Changing a nanobody against a HicB-like antitoxin

The target is the HicB-like antitoxin of toxin-antitoxin system domain-containing protein from the Parcubacteria group.

Target sequence: MNTLAFQLSVSFIKENDQFVAFSPALDLSTAGKTLEEAKKHFTEAAQLFFEELKESGNTEEVLSGLGWAKKNDSFIPPMIVSQQIESIRIPAF

Starting nanobody, numbered sequentially along the chain: EVQLVESGGGLVQTGDSLRLSCAASGSILSNNAVAWFRQAPGKQRELVARVGSLGITYYADFAKVRFTISRDTAKQTVYLQMSSLRPEDTAVYYCAVIWGGSYYWGQGTQVTVSS

Predicted structure:
């Protein structure tokens, strides 16, 4: 049985009483009460997402709509070329 | 516990429109990815449409022109607007959401399209 491994960029955001995990490549989010739980939930959610696409036969079409590219028998997620912190000055409220 | 409830199905004629609703307990439909699936008797379940956390939508080829998925966060409801219905659209329609680490499904709503 063959498996595929993908490396995805995931952002974790503290939101009220929880941590939200979000992947732009999948347009998919989930949450956990701790950072560790949010990481675990995201891995599980991503696996469920791909498993359903495989079962329904929609993998290429859905991923293409999310900006993935197909290369041979593999899919390449959208490339993240930089992440930066920017200083922004605005008028006082 | 997470519960999803589909509604809006029924018996209609070819060419009619229906709007299906998926309501959830709590606020799980605010930003989570939500999908509609359908399953006709003796066939495999198939994806109809998906709306992601940022609102990127996917539609199966049979749905691209005729169906629209949308989300109303205030009502915690996701809709599937179906128009120009055809007999081959006859199926049980399910909504599904990934929340936490699990996939949750409703019990489904029957759509029957007569000639």
């Amino acid at each position: 049985m063959n498996t595929l491994a993908f490396q995805l960029s995931v952002s974790f955001i503290k939101e009220n009483d929880q941590f939200v995990a979000f992947s732009p490549a999948l347009d998919l989010s989930t949450a956990g009460k701790t950072l560790e739980e949010a990481k675990k939930h995201f891995t599980e959610a991503a696996q469920l997402f791909f498993e359903e696409l495989k079962e329904s036969g929609n993998t290429e079409e859905v991923l293409s709509g999310l900006g993935w590219a197909k290369k041979n028998d593999s899919f390449i997620p959208p490339m993240i070329v930089s992440q930066q912190i920017e200083s922004i000055r605005i008028p006082a409220f | 516990e997470v519960q999803l409830v589909e509604s809006g199905g029924g018996l209609v004629q070819t060419g009619d429109s229906l709007r299906l609703s998926c309501a959830a307990s709590g606020s799980i439909l605010s930003n989570n990815a939500v999908a509609w699936f359908r399953q006709a008797p003796g066939k495999q379940r198939e994806l109809v449409a998906r709306v992601g956390s940022l609102g990127i939508t996917y539609y199966a080829d049979f749905a691209k022109v005729r169906f629209t998925i949308s989300r109303d966060t205030a009502k915690q409801t996701v809709y599937l607007q179906m128009s120009s219905l055809r007999p081959e659209d006859t199926a049980v329609y399910y909504c599904a959401v990934i929340w936490g680490g699990s996939y949750y499904w409703g019990q489904g709503t029957q759509v029957t399209v007569s000639s």

All structures and binding effects here are computed, and only experiments could confirm them.

Q: What does S53G/I56E do in the binder's CDR2 loop?

A: It ranks far worse, and the variant cannot be placed reliably on the target. Originally, S53 hydrogen-bonds to target D27 and S29, while I56 rests against target D27 and L66. Glycine removes a hydroxyl and glutamate brings negative charge near an acid, so either could be responsible.

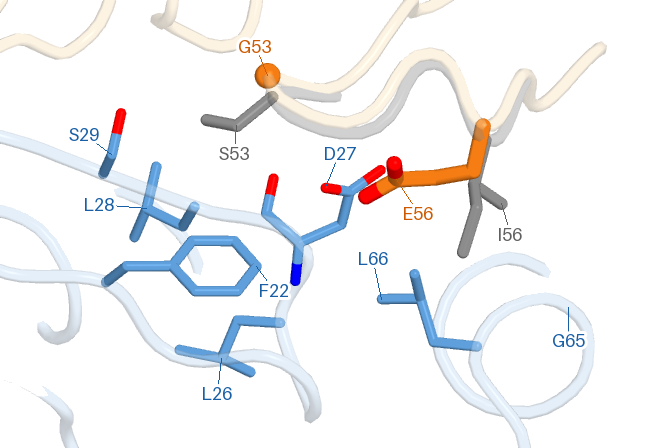
S53G/I56E laid onto the earlier design's pose near target D27, S29 and L66, with old side chains gray, new ones orange and target residues blue. Here and below, any dashes link polar atoms that lie close in one sampled model; the text goes by what most predictions agree on, which may be fewer bonds.

Q: How does G55H, also in CDR2, fare?

A: It is predicted to weaken binding. Histidine, like glycine, only grazes target D27, and binder Y58 stops packing against target N58. The loop may prefer glycine's backbone freedom.

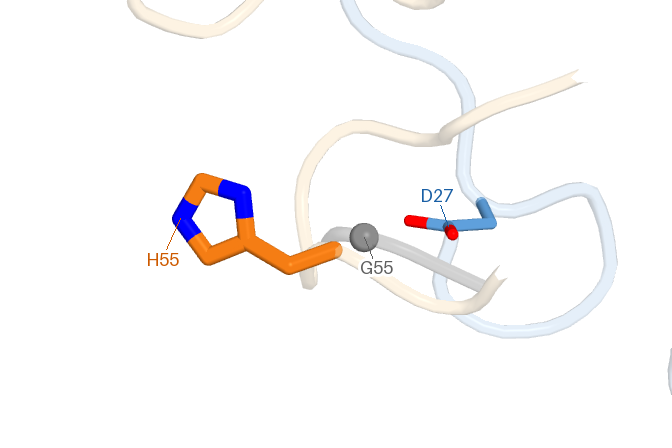
G55H beside target D27.

Q: What about Y58L/I98L, in CDR2 and CDR3?

A: The pair ranks much worse and leaves the binding position uncertain. Binder Y58 normally hydrogen-bonds to target N58 and E61 and touches V62, while binder I98 meets target A45 and F49. Leucine lacks the ring and hydroxyl of one and branches differently from the other; their effects cannot be separated.

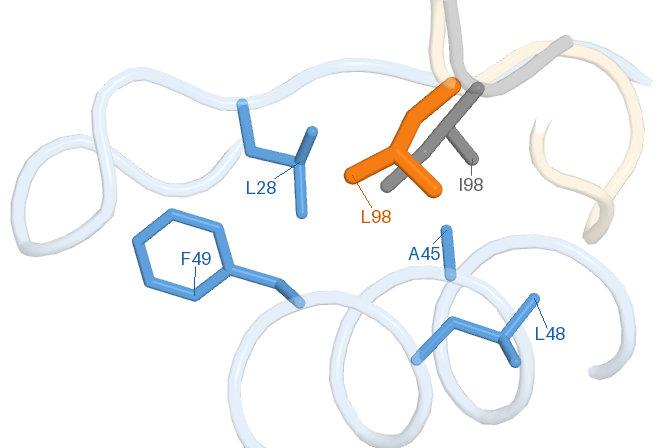
I98L near target A45, L48 and F49.

Q: What happens with A33F in CDR1?

A: This change is predicted to be harmful. Alanine hardly reaches the target, whereas phenylalanine packs against target L28 and F49. But binder R50 loses its hydrogen bond to the target L26 backbone, binder L47 leaves target N58, and binder R45 loses its salt bridge to target E52. Although binder K64 gains one to target E61, the ring seems to disturb more than it adds.

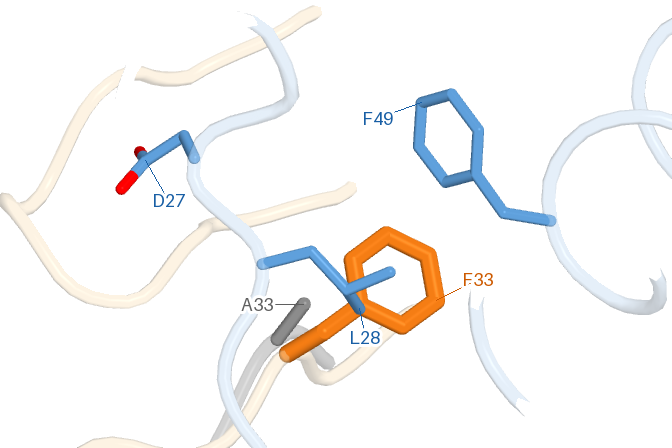
A33F with target D27, L28 and F49.

Q: How does S53E/L54F in CDR2 compare?

A: It ranks worse. Binder F54 keeps leucine's contacts with target F22 and D27. Binder E53 still bonds to target D27 and S29, but loses serine's contact with F22 and its hydrogen bond to the S29 backbone. That poorer fit may outweigh a new backbone hydrogen bond from binder G100 to target H41.

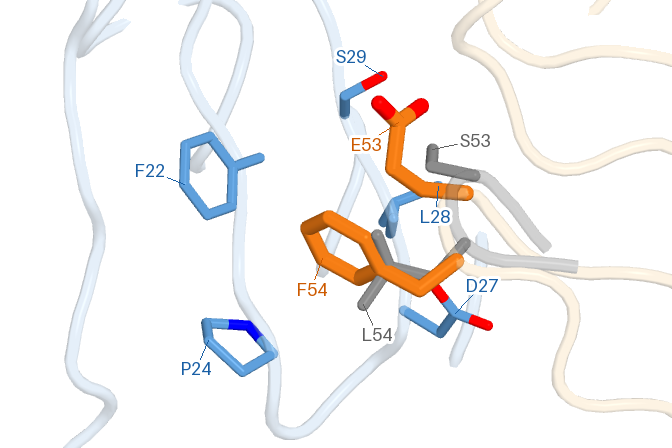
S53E/L54F near target F22, D27 and S29.

Q: And S53T/I56F, in the same loop?

A: Weaker binding is predicted. Threonine retains a hydroxyl and preserves serine's hydrogen bonds. Binder F56, however, gives up isoleucine's backbone hydrogen bond to target D27 and its packing on L66. The contacts point toward position 56, without clearing threonine.

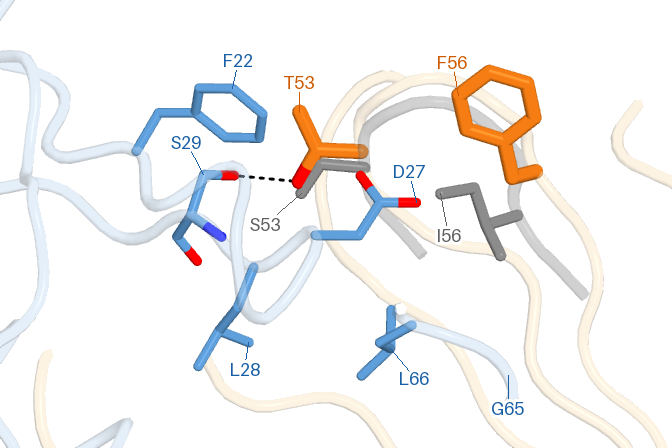
S53T/I56F near target D27, S29 and L66.

Q: What does I56E do alone?

A: It ranks far worse, with no dependable model of the complex. An acid probably suits neither the negative charge of target D27 nor the nonpolar L66, both of which isoleucine touches. This change could account for the first variant's result without S53G.

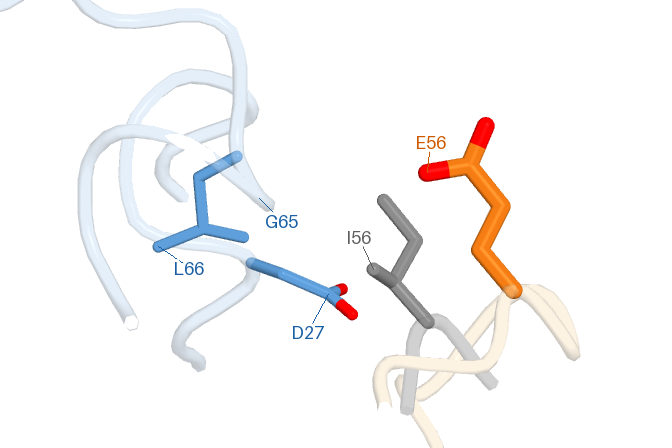
I56E near target D27, G65 and L66.

Q: What is the effect of N32Q in CDR1?

A: It is predicted to be helpful, and this variant becomes the working design. Both amides only brush target S29, but binder W99 now packs against target A31. The longer side chain may act indirectly, by settling CDR3.

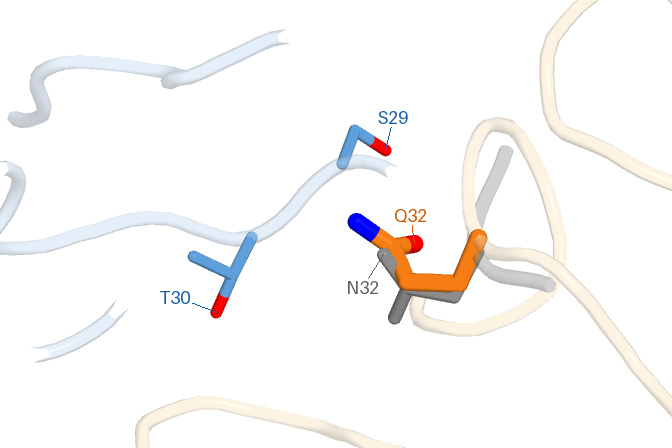
N32Q beside target S29 and T30.

Q: What follows from I56L/G101L, in CDR2 and CDR3?

A: The variant ranks far below the working design, and its placement is unreliable. Leucine reshapes the side chain that meets target D27 and L66. At binder position 101, it puts nonpolar bulk where glycine skims target H41, E44 and L48. Either could spoil the fit.

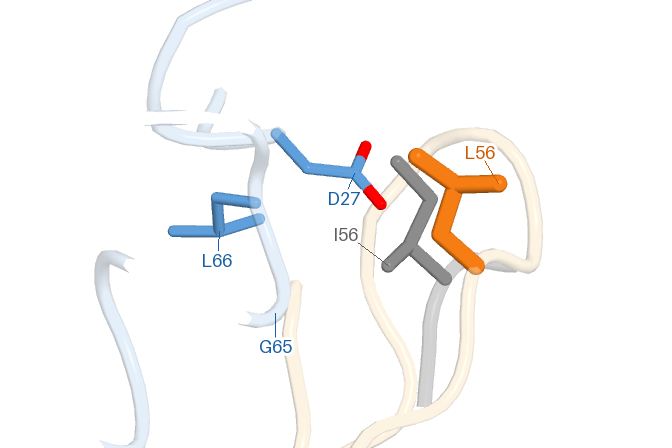
I56L near target D27, G65 and L66.

Q: How about L54H/G101N, in the same two loops?

A: Together they are predicted to strengthen binding, and both join the working design. Binder N101 packs against target H41 and E44 and hydrogen-bonds to E44, a natural role for an amide. Binder H54 keeps the contact with target F22 and the backbone bond to D27, though it no longer packs on D27. Binder S53 and G55 add hydrogen bonds to target D27, while binder N31 loses its bond to target S29. Neither change can take sole credit.

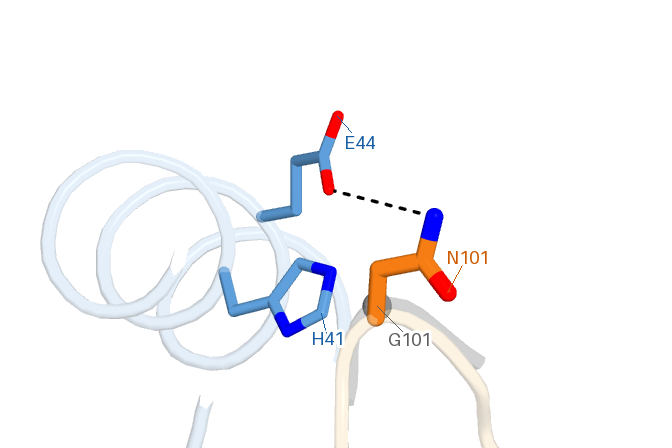
G101N with target H41 and E44.

Q: How does A33F fare on this working design?

A: It ranks much worse, and no trustworthy binding position emerges. Alanine lies just beside target D27 and L28, where the ring may be hard to accommodate.

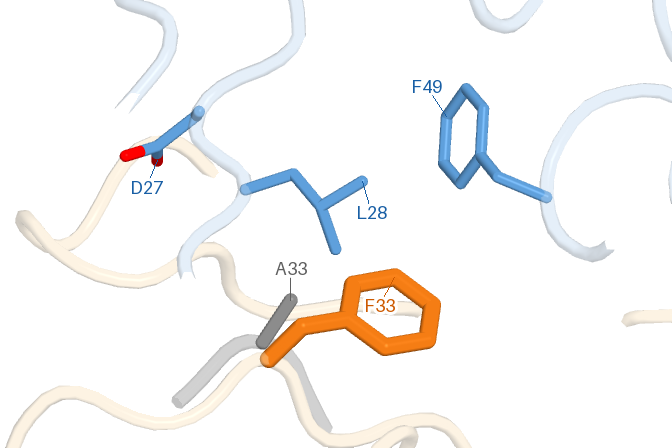
A33F near target D27, L28 and F49.

Q: What does R50S/S53L do in CDR2?

A: It is predicted to be very harmful, leaving the docking unresolved. Binder R50 normally hydrogen-bonds to the backbone of target L26 and D27 and lies against F49. Serine probably cannot reach that far, and leucine at binder position 53 lacks the hydroxyl for bonding to target S29.

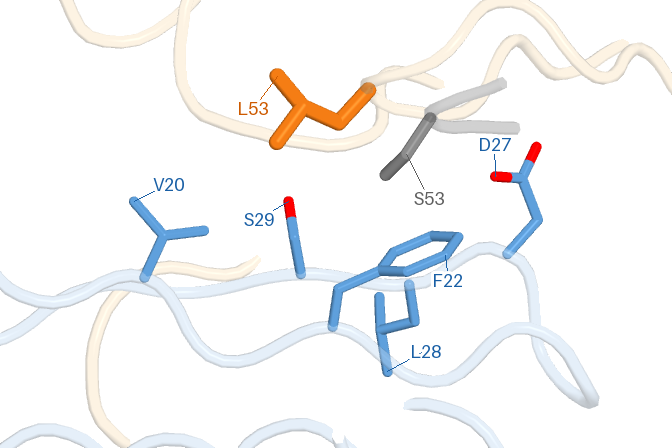
S53L near target F22, D27, L28 and S29.

Q: What about I56F/S102G, in CDR2 and CDR3?

A: This variant ranks far worse. Binder F56 keeps isoleucine's contacts with target D27 and L66, and binder G102, like serine, scarcely meets target L48. The contacts do not explain the drop.

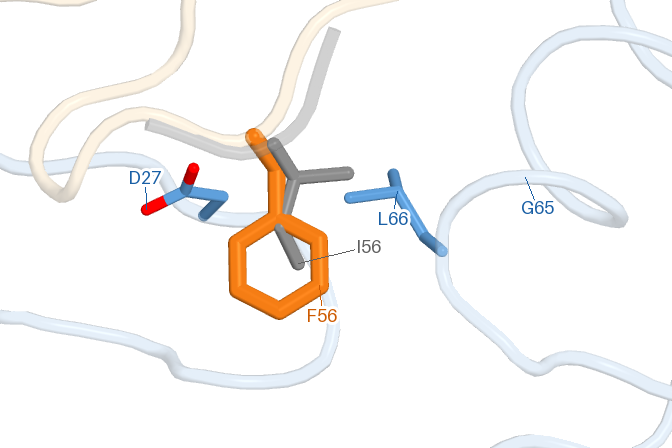
I56F near target D27, G65 and L66.

Q: And I56F alone?

A: It ranks worse, though less severely than the pair. The ring keeps the old contacts and adds target G65, and binder N31 regains its bond to target S29, so the cause is unclear. The comparison suggests S102G carries its own cost, perhaps by loosening CDR3.

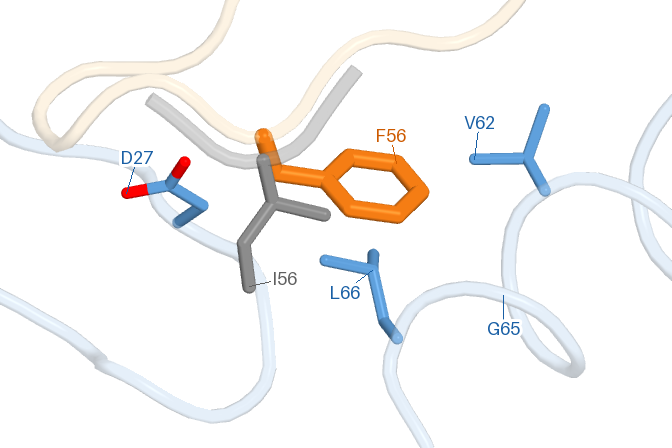
I56F with target D27, V62, G65 and L66.

Q: What comes of Y58F/Y103R, in CDR2 and CDR3?

A: The pair ranks better and enters the working design. Binder Y103 only packs against target L48 and E52, whereas arginine forms salt bridges with E52 and E55 and hydrogen-bonds to the L48 backbone. Binder F58 loses tyrosine's hydrogen bonds but still packs on target E61 and V62. Binder W99 gains contact with target S29, while binder R45 and W105 lose interactions with target E52. Charge pairing plausibly drives the gain, though neither change is tested alone.

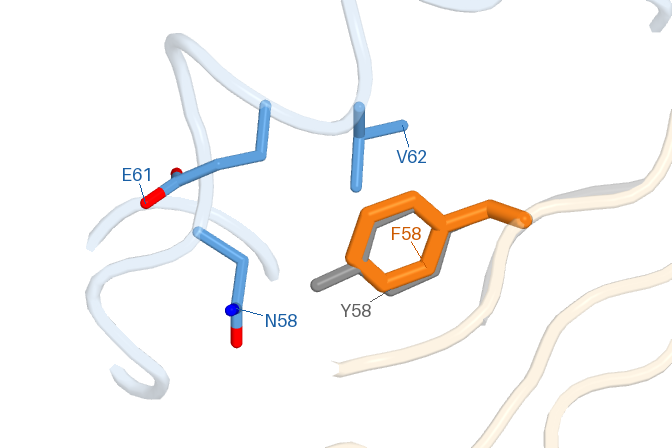
Y58F near target N58, E61 and V62.

Q: How does A33F/N101G, in CDR1 and CDR3, compare?

A: Much weaker binding is predicted. Glycine gives up asparagine's packing on target H41 and E44. Binder F33 reaches target L28 and F49, but binder R50 trades its hydrogen bonds to the target L26 and D27 backbone for a salt bridge with E52.

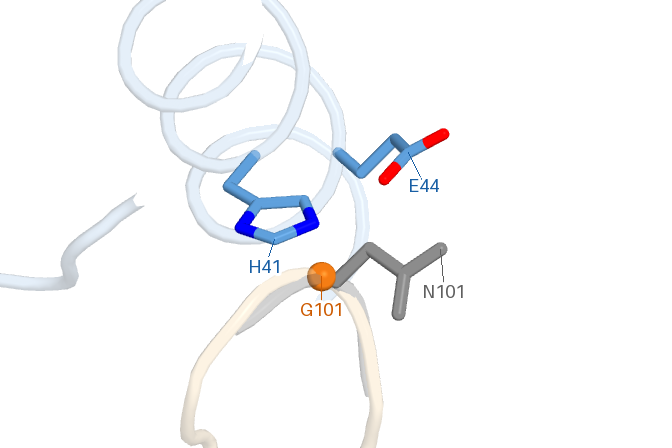
N101G beside target H41 and E44.

Q: What does A33F do here with N101 kept?

A: It also ranks far worse, so a large drop does not require N101G. The ring again meets target L28 and F49, while binder R50 loses those hydrogen bonds and binder L47 leaves target N58. Since R50 also touches target F49, the ring may be crowding it.

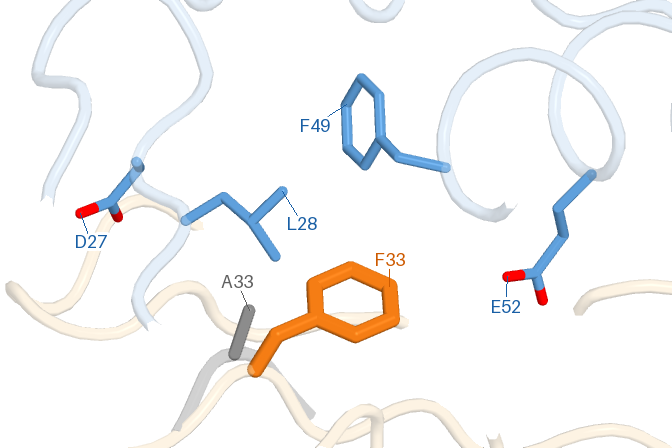
A33F with target D27, L28, F49 and E52.

Q: What is the result of I56F/N101G, in CDR2 and CDR3?

A: The combination is predicted to weaken binding greatly. Binder F56 adds contact with target G65, but binder G101 only skims target H41 and E44. Binder R50 again swaps the target backbone for E52, and binder W99 leaves target S29. Both loops seem to fit less well.

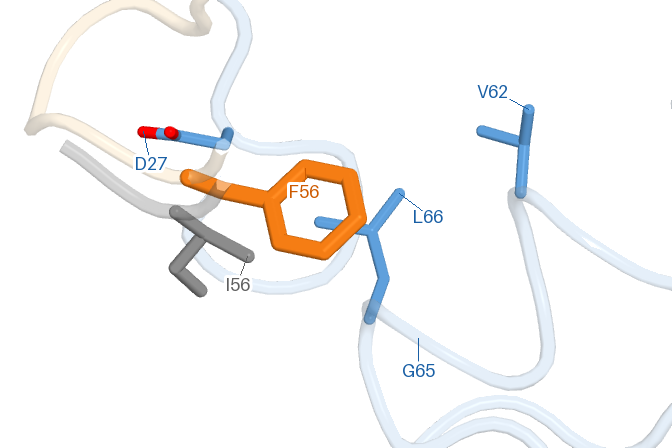
I56F near target D27, V62, G65 and L66.

Q: What happens when A33F/I56F are combined?

A: The pair is predicted to be harmless, ranking about level with the working design, and is not carried forward. Binder F33 packs on target L28 and F49, and binder F56 extends to target V62 and G65. Binder R50 leaves the target backbone but pairs with E52 and hydrogen-bonds to target N58. This rearrangement may compensate, showing that changes harmful separately need not add up.

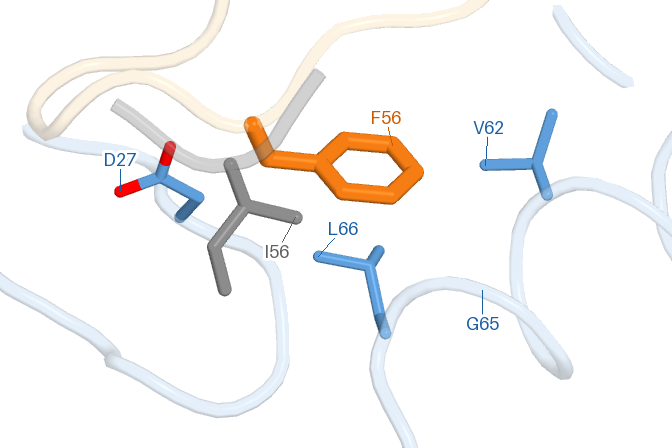
I56F among target D27, V62, G65 and L66.

The best design carries N32Q/L54H/Y58F/G101N/Y103R and ranks far better than the start, with a confidently predicted interface.

Final sequence: EVQLVESGGGLVQTGDSLRLSCAASGSILSNQAVAWFRQAPGKQRELVARVGSHGITFYADFAKVRFTISRDTAKQTVYLQMSSLRPEDTAVYYCAVIWGNSRYWGQGTQVTVSS

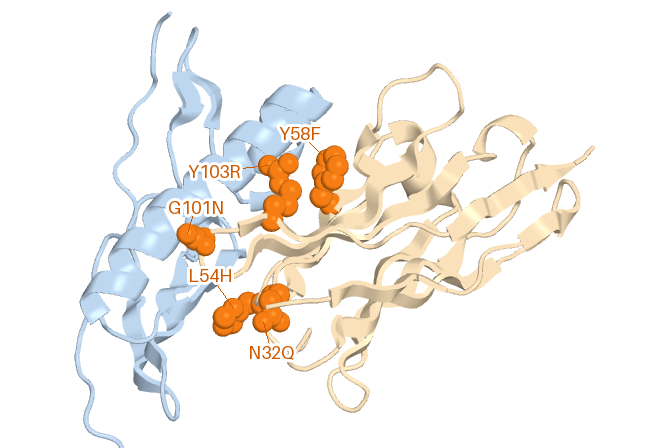
The final complex, with the target pale blue, the binder pale orange and side chains that differ from the start as orange spheres.

The predictions favor a CDR2 that hydrogen-bonds along target L26 to S29, using long R50, small polar S53 and the backbone of binder residues 54 to 56. They favor isoleucine at binder 56 against target L66, and an aromatic ring at binder 58 against target E61 and V62, where the hydroxyl appears dispensable.

In CDR3, the favored design sets nonpolar I98 against target A45, L48 and F49, with W99 and G100 along target S29 to A31. It places an amide at binder 101 beside target H41 and E44, and a positive charge at binder 103 for target E52 and E55. Glutamine at binder 32 seems to help indirectly.

The predictions argue against an acid at binder 56, histidine at 55, glycine at 102, and phenylalanine at either 33 or 56 alone. Extra packing tends not to pay when it displaces existing hydrogen bonds.